# A nanobody against a Paenibacillus DUF7674 protein

The target was a DUF7674 family protein from Paenibacillus, or possibly one domain of it. The site was a largely helical face, with aromatic and aliphatic side chains interspersed with acidic ones and loops at its edges.

Target sequence: MIQKEQVMDMIIKACLSYKNRYSIYLKDNYEVGEERLLYVDITDFIDHMFERYQKRCIEELDKVFDCIEELHLNGDDYVKEWATIGFLEIFRTNYYERILSLMNLIFI

Starting nanobody: QVQLQESGGGLVQAGGSLRLSCAASGSTSGIFLMGWYRQAPGKLRELVAAIIDLGKADYADSVKGRFTISRDNAKNTVYLQMNSLKAEDTAVYYCNAYRREGYGGDHYWGQGTQVTVSS

Predicted complex (target, then binder):
């Protein structure tokens, strides 16, 4: 099962544009070997995603939501819950197509 | 804007307990995440605990089993119950809130409250 420590590496594989920002975020918020607080970490990633949408960079969105689905299906109990009430609840929707449609409407 | 007011800090003996509170005021609708950071002299500020509006919480390893974060959404207030306090818990504790705005959000910080644990 996918464990908490693997989550952000999987997110970065789906959203390569976040990689450099995440490195800075880690240096600012964690010391080496500290356990991650993913409900805090998600706020930085969400801000990155919305900044990308403002610039009409939507190519990674499908991969990100595929990654979230994988975390929900194959994660441990913490990771499964984080994928739903952490990540998906920020968008205030439970439907993949609905989230994508909303983001496309914001993007003019 | 959001203003955060911490209370509940003080001096306590090792093994004792304290309860911190942080009340949010101002434009409080849309606060998704509230949490606590701490900073000891000569150290970097570190994450302690955080809780989302639906009540799920994260804890740093150093405080798991000893600290409990809770939230009253009706009062826009977050609490940190600190039990079994140790000297290494001595720090200024800062409240933080993340409020969603438009396509992202903003973080807001309190002024901090001192917690001192004596042996």
């Amino acid at each position: 099962m996918i464990q908490k420590e693997q989550v952000m590496d999987m997110i970065i594989k789906a959203c390569l544009s976040y990689k450099n920002r995440y490195s800075i975020y880690l240096k600012d918020n964690y010391e080496v070997g500290e356990e991650r607080l993913l409900y805090v970490d998600i706020t930085d990633f969400i801000d990155h995603m919305f900044e990308r949408y403002q610039k009409r960079c939507i190519e990674e969105l499908d991969k990100v939501f595929d990654c979230i689905e994988e975390l929900h299906l194959n994660g441990d109990d913490y990771v499964k819950e984080w994928a739903t009430i952490g990540f998906l609840e920020i968008f205030r929707t439970n439907y993949y197509e609905r989230i994508l449609s909303l983001m496309n409407l914001i993007f003019i | 804007q959001v203003q955060l007011q911490e209370s509940g800090g003080g001096l306590v003996q090792a093994g004792g307990s304290l309860r911190l509170s942080c009340a949010a005021s101002g434009s409080t609708s849309g606060i998704f995440l509230m949490g606590w950071y701490r900073q000891a002299p000569g150290k970097l500020r570190e994450l302690v605990a955080a809780i989302i509006d639906l009540g799920k919480a994260d804890y740093a390893d150093s405080v798991k089993g000893r600290f409990t974060i809770s939230r009253d959404n009706a009062k826009n207030t977050v609490y940190l119950q600190m039990n079994s306090l140790k000297a290494e818990d001595t720090a200024v504790y800062y409240c933080n809130a993340y409020r969603r705005e438009g396509y992202g959000g903003d973080h807001y910080w309190g002024q901090g409250t001192q917690v001192t644990v004596s042996s």

All structures and binding effects described here were computed, and none was measured. Residues are numbered sequentially along each chain, without an antibody numbering scheme.

## The binding loops and the helical face

The first step changed Ile52 to Thr and Asp58 to Glu, both in CDR2, and the model said the interface was about as strong as before. Thr52 kept the target's Tyr39 but no longer reached Ile85. Glu58 preserved the aspartate's hydrogen bonds to the target's Tyr78 and the backbone of Leu38 and Tyr39, though it stopped packing against Tyr78. The starting design stayed.

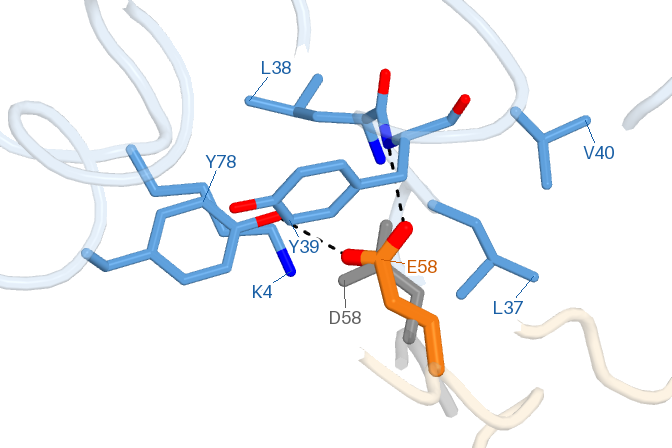
Asp58 to Glu near target Leu38, Tyr39 and Tyr78, with the old side chain gray, the new one orange and target residues blue. In every panel, a dashed line is a polar contact in that particular model; the text goes by what most predictions agree on, which may be fewer bonds.

Next came Leu33 to Tyr in CDR1 with Ala50 to Val in CDR2, and predicted binding was severely impaired. Leu33 had rested on the target's Tyr39 and Val40, while Ala50 just grazed Val40. The variant could not be placed reliably. Both replacements added bulk near Val40, so crowding was plausible, though either could have been responsible.

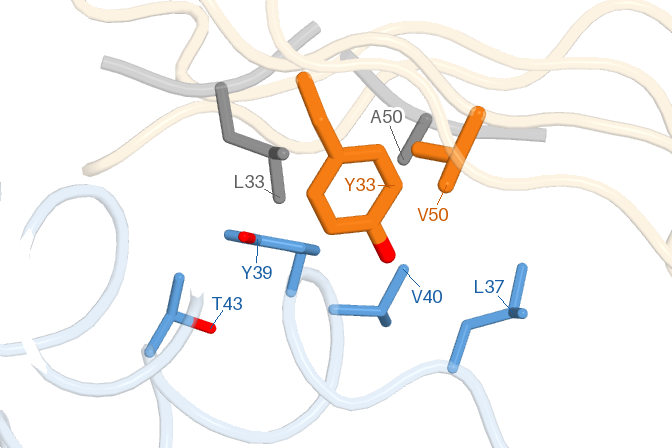
Leu33 to Tyr and Ala50 to Val near target Tyr39 and Val40.

Arg100 to Tyr, in CDR3, honestly looked like a wash in the prediction. The arginine had lain against the target's Ile90, whereas the tyrosine only brushed Glu89 and Thr93. The binder's Phe32 picked up target Gly86, perhaps compensating. Arg100 was retained.

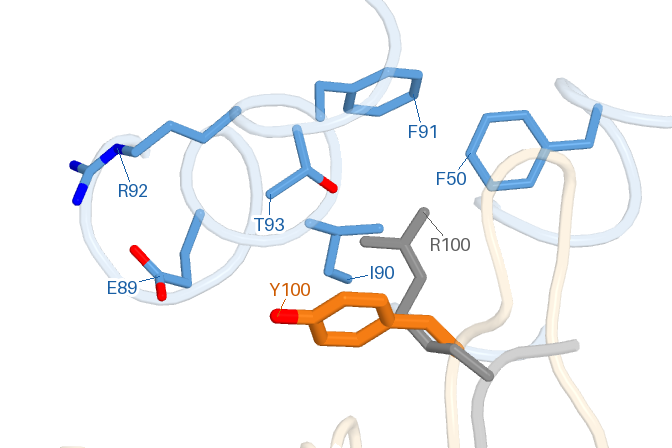
Arg100 to Tyr near target Glu89, Ile90 and Thr93.

With Tyr98 changed to His, also in CDR3, the interface was expected to become far weaker. The tyrosine had packed against the target's Thr43 and Asp47 and hydrogen-bonded to Asp47. The histidine variant had no convincing binding mode, perhaps because the shorter ring could not provide both packing and a well-placed donor.

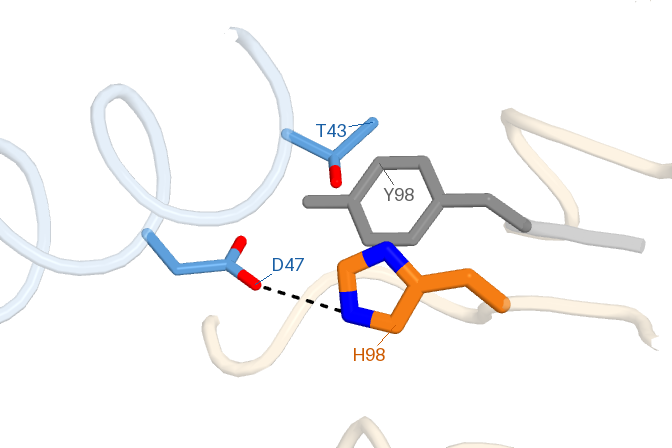
Tyr98 to His beside target Thr43 and Asp47.

## CDR2 and the target's tyrosines

Replacing Lys56 with Asn in CDR2 spared predicted affinity. The lysine had lain along the target's Tyr39, Glu81 and Ile85, forming a salt bridge with Glu81. Asparagine still packed on Tyr39 and hydrogen-bonded to it and Glu81, apparently a fair exchange for the charge. Lys56 stayed.

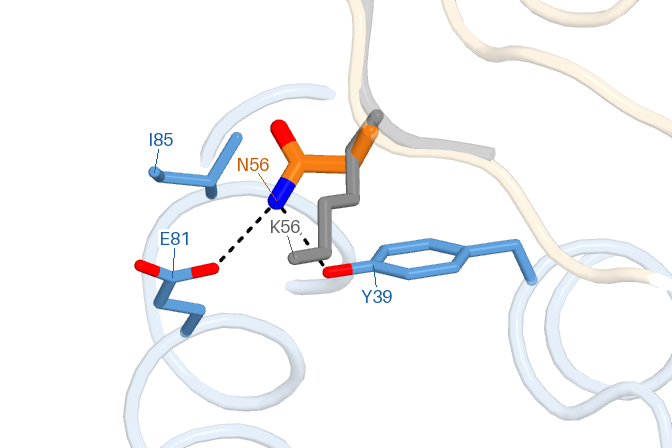
Lys56 to Asn near target Tyr39, Glu81 and Ile85.

The variant carrying only Asp58 to Glu, set against the starting design, was a stronger predicted binder and became the best design so far. Glutamate again kept the hydrogen bonds to target Tyr78 and the Leu38–Tyr39 backbone, and packed on Leu37 and Tyr39. Its extra methylene may have let the nanobody settle differently. The binder's Phe32 gained Gly86 and the Gly102 backbone bonded to Asn94, while Lys56 left Ile85 and Tyr98 and Gly105 gave up some contact with Asp47. In hindsight, Thr52 had probably cancelled this benefit in the first step.

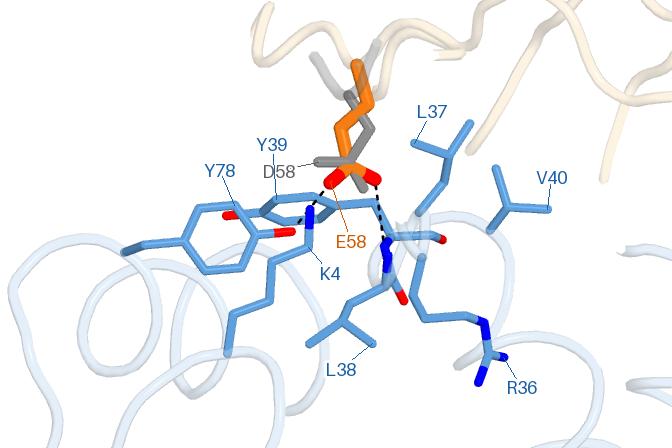
Asp58 to Glu alongside target Leu37, Leu38, Tyr39 and Tyr78.

For Leu54 to Arg in CDR2 with Tyr103 to Met in CDR3, the model said the interface weakened. Arg54 still touched the target's Ile85 but brought a positive charge close to Arg92. Met103 kept the target's Phe50, Tyr53 and Asn94 while losing Tyr95, and the binder's His107 lost a hydrogen bond to Asp47. Repulsion, loss of the ring or both could have been the cause.

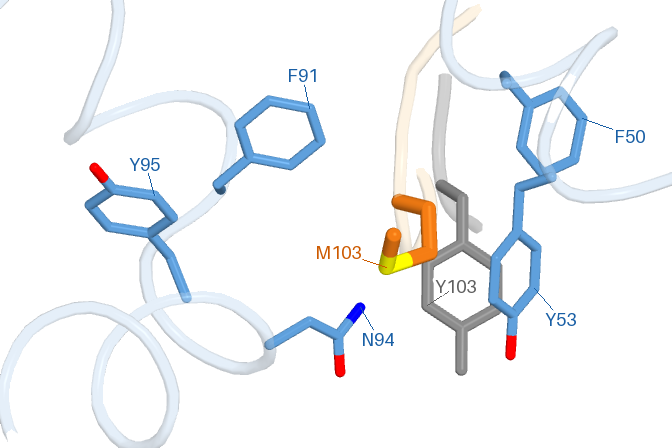
Tyr103 to Met among target Phe50, Tyr53, Asn94 and Tyr95.

The Glu58 to Arg variant, back in CDR2, was badly impaired in predicted binding, and no dependable complex emerged. A carboxylate can accept hydrogen bonds from backbone amides such as those of target Leu38 and Tyr39. Arginine's side chain is a donor, so it presumably could not fill that role.

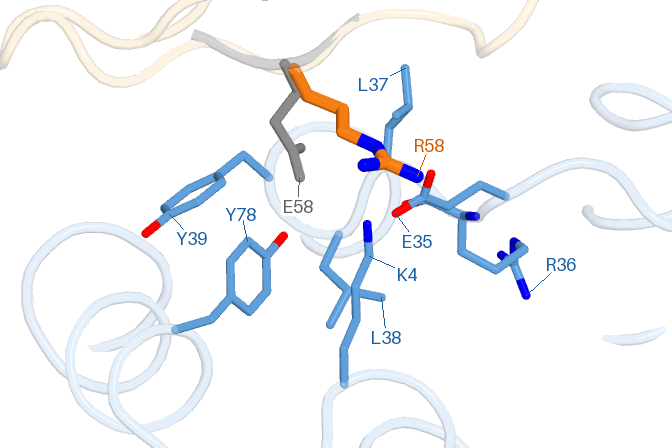
Glu58 to Arg near target Leu38, Tyr39 and Tyr78, with the variant overlaid on the earlier design's pose.

## CDR3, CDR1 and the surface around Asp47 and Ile90

Gly104 to Arg in CDR3 looked like an improvement in the model, and it joined Glu58 in the best design so far. The glycine had skimmed the target's Ile46, Phe50 and Asn94, yet the arginine made no lasting contact. Instead, the binder's Arg100 gained packing on Ile46 and a salt bridge to Asp47, and Tyr98 packed against Asp47 again, while Gly102 and His107 lost their hydrogen bonds to Asn94 and Asp47. Removing a flexible glycine may have favored a different loop shape.

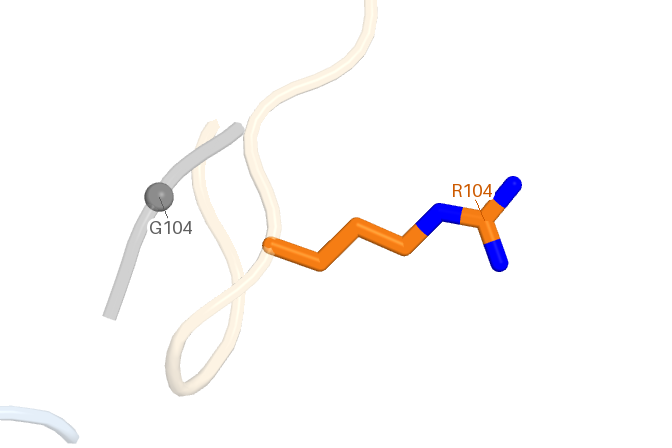
Gly104 to Arg, with the old binder overlaid on the new pose and no target residue near enough to draw.

Under Tyr98 to Gln in CDR3, the predicted interface became much weaker. Glutamine could in principle donate a hydrogen bond to the target's Asp47, but this variant found no trustworthy pose. As with histidine, a donor without tyrosine's reach and broad ring seemed insufficient.

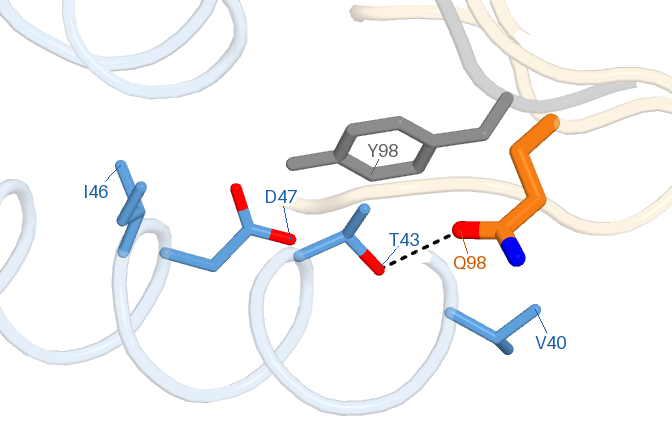
Tyr98 to Gln beside target Thr43 and Asp47.

Changing Gly105 to Ser in CDR3 left predicted affinity about where it was. The glycine had scarcely met the target's Asp47, and serine hydrogen-bonded to it. That bond may only have repaid the cost of shedding water, and the replacement was not kept at this step.

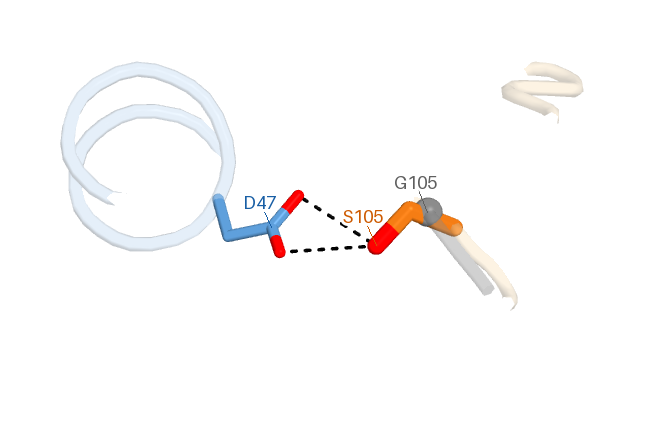
Gly105 to Ser beside target Asp47.

The CDR1 variant Phe32 to Glu, compared with the best design so far, was a far weaker predicted binder. The ring had covered the target's Gly86, Glu89 and Ile90, and glutamate held only Ile90. The binder's Tyr103 gained contact with target Arg98, but that evidently did not make up for trading a hydrophobic ring for an acid near Glu89.

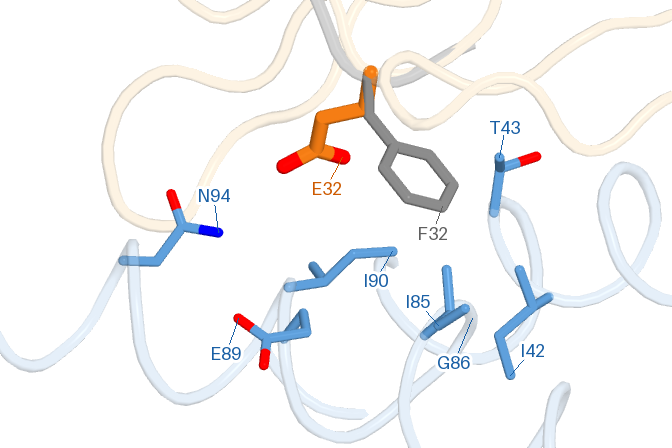
Phe32 to Glu near target Gly86, Glu89 and Ile90.

The model said that Tyr98 to Lys with Gly102 to Trp, both in CDR3, greatly weakened the interface. Tyr98 had engaged the target's Thr43 and Asp47, and the Gly102 backbone had bonded to target Tyr96. The variant had no reliable placement. Losing tyrosine fitted the earlier results, although tryptophan could also have distorted the loop.

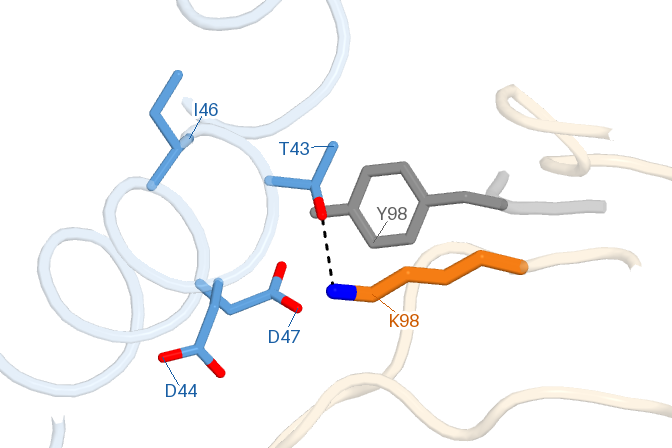
Tyr98 to Lys near target Thr43, Asp44 and Asp47.

## The flanks and center of the interface

With Leu54 to Trp and Tyr59 to Val, both in CDR2, computed binding was impaired. Trp54 lay on the target's Ile85 and Glu89 as leucine had, and Val59, like tyrosine, only grazed Leu37. The contacts did not explain the loss or separate the two replacements.

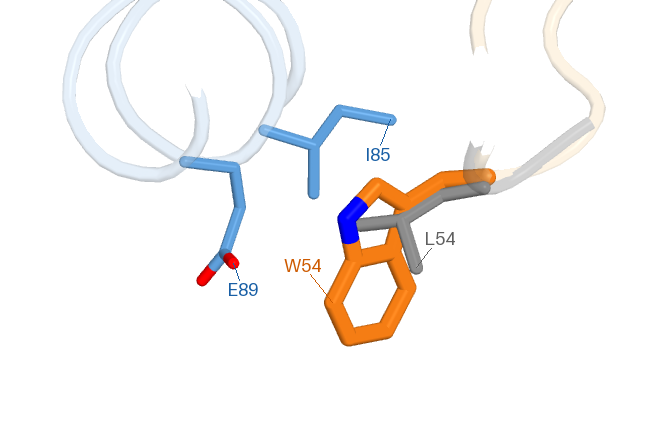
Leu54 to Trp beside target Ile85 and Glu89.

Arg104 to Gln in CDR3 looked, frankly, like no change in the prediction. Neither side chain held a steady contact with the target. This suggested that the earlier gain came from replacing glycine and did not require a positive charge. Arg104 remained.

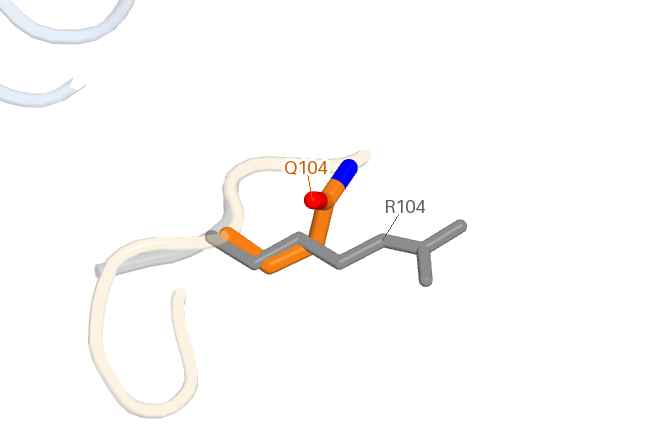
Arg104 to Gln, with no target residue close enough to draw.

When Glu58 in CDR2 became Pro, the interface was expected to be much weaker, and the model could not settle on a pose. Proline offered no side-chain acceptor for the target's Tyr78 or the Leu38–Tyr39 backbone, and it may also have strained the binder's strand. Only acidic residues had preserved this network.

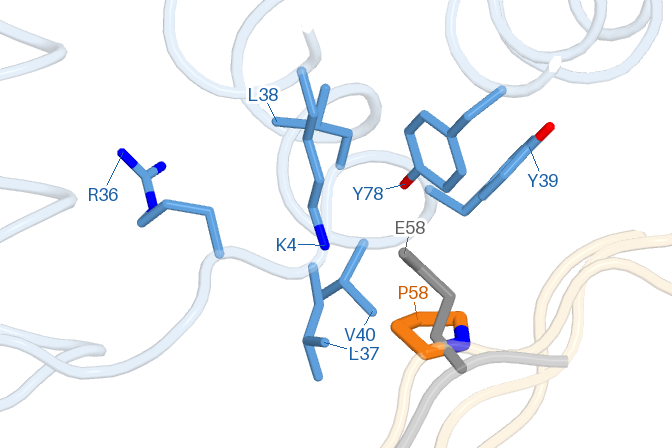
Glu58 to Pro near target Leu38, Tyr39 and Tyr78, with the variant overlaid on the earlier design's pose.

Leu33 to Ile in CDR1 sharply compromised predicted affinity. Leucine had packed on the target's Val40, and isoleucine touched both Val40 and Tyr39, so the contacts did not account for the drop. Together with the earlier variant containing Tyr33, this hinted that the position was sensitive to side-chain shape.

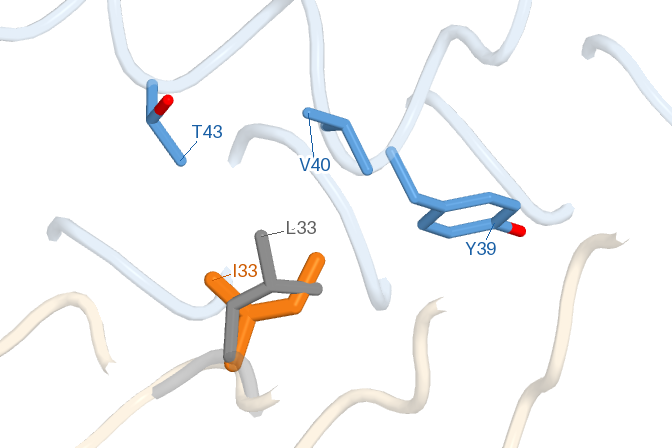
Leu33 to Ile near target Tyr39, Val40 and Thr43.

Set against the best design so far, the CDR3 variant with Tyr103 to Phe and Gly105 to Ser was a stronger predicted binder, and both replacements were kept. Phe103 retained packing on the target's Phe50 and Tyr53 and exchanged packing on Gln54 for a backbone hydrogen bond. Ser105 bonded to Asp47 and also touched Phe50. Elsewhere, the binder's Asp61 bonded to the Glu35 backbone, and Lys56 packed less against Glu81. Since serine alone had been neutral, the gain probably needed phenylalanine, either by itself or in combination.

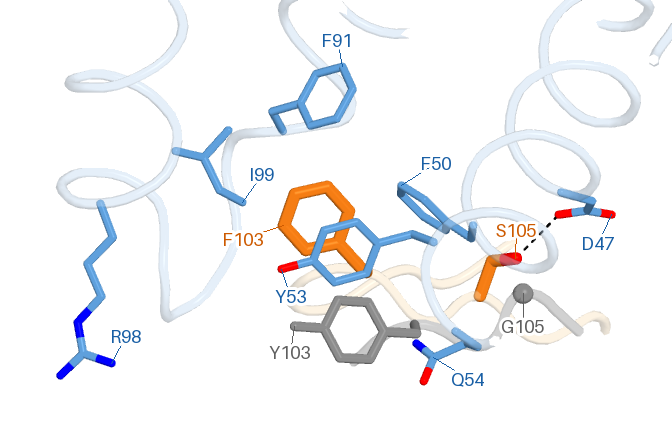
Tyr103 to Phe and Gly105 to Ser near target Asp47, Phe50, Tyr53 and Gln54.

For Tyr98 to Arg with Ser105 to Glu, both in CDR3, the model said the interface was far weaker, and it gave no credible complex. Both original residues had hydrogen-bonded to the target's Asp47. Arginine might have paired with that acid but lacked the tyrosine ring, while glutamate would have put a like charge nearby. Their effects could not be separated.

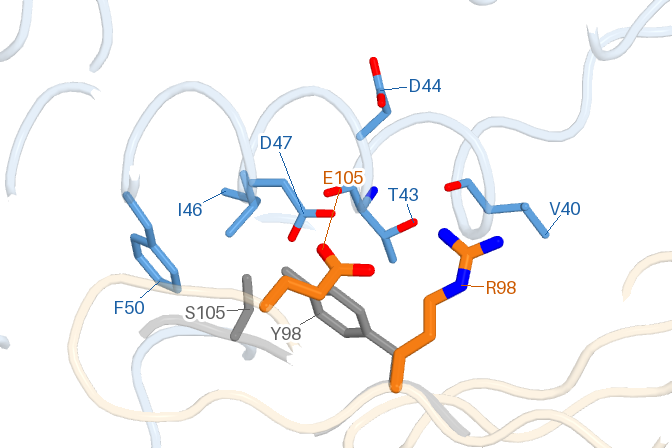
Tyr98 to Arg and Ser105 to Glu near target Thr43, Asp47 and Phe50, with the variant overlaid on the earlier design's pose.

## The whole interface

The best design overall carried Asp58 to Glu, Tyr103 to Phe, Gly104 to Arg and Gly105 to Ser. It was predicted to bind far better than the start, with a confidently modelled interface.

Final nanobody: QVQLQESGGGLVQAGGSLRLSCAASGSTSGIFLMGWYRQAPGKLRELVAAIIDLGKAEYADSVKGRFTISRDNAKNTVYLQMNSLKAEDTAVYYCNAYRREGFRSDHYWGQGTQVTVSS

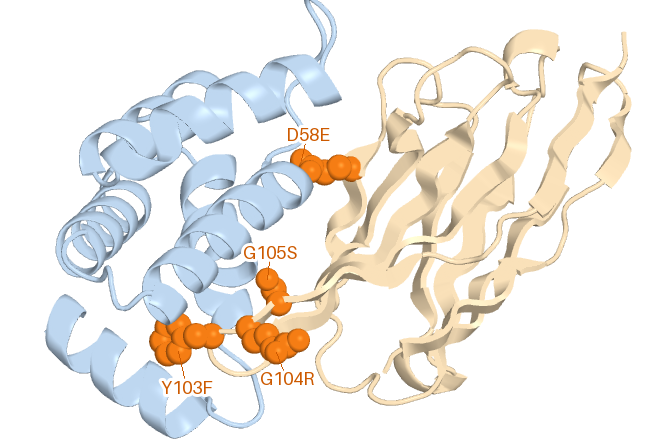
The final complex, with the target pale blue, the binder pale orange and side chains that differ from the start shown as orange spheres.

The predictions favored an acid at binder position 58, preferably glutamate, facing the target's Leu38–Tyr39 backbone and Tyr78. They favored tyrosine at 98, combining packing on target Thr43 with a hydrogen bond to Asp47. The binder's hydrophobic contacts were best served by Phe32 over Gly86 and Ile90, Leu33 on Val40, and probably Ile52 and Leu54 against Ile85. In CDR3, the preferred combination was Phe103 against target Phe50 and Tyr53, Ser105 beside Asp47, and arginine or glutamine in place of glycine at 104. Binder positions 56 and 100 tolerated asparagine and tyrosine, respectively.

The predictions argued against replacing the binder's Tyr98, putting arginine or proline at 58, placing an acid at 32, or reshaping Leu33, even to isoleucine. With less certainty, because they were tried only in pairs, they also disfavored larger residues at 50, 54 and 102, valine at 59, methionine at 103 and an acid at 105.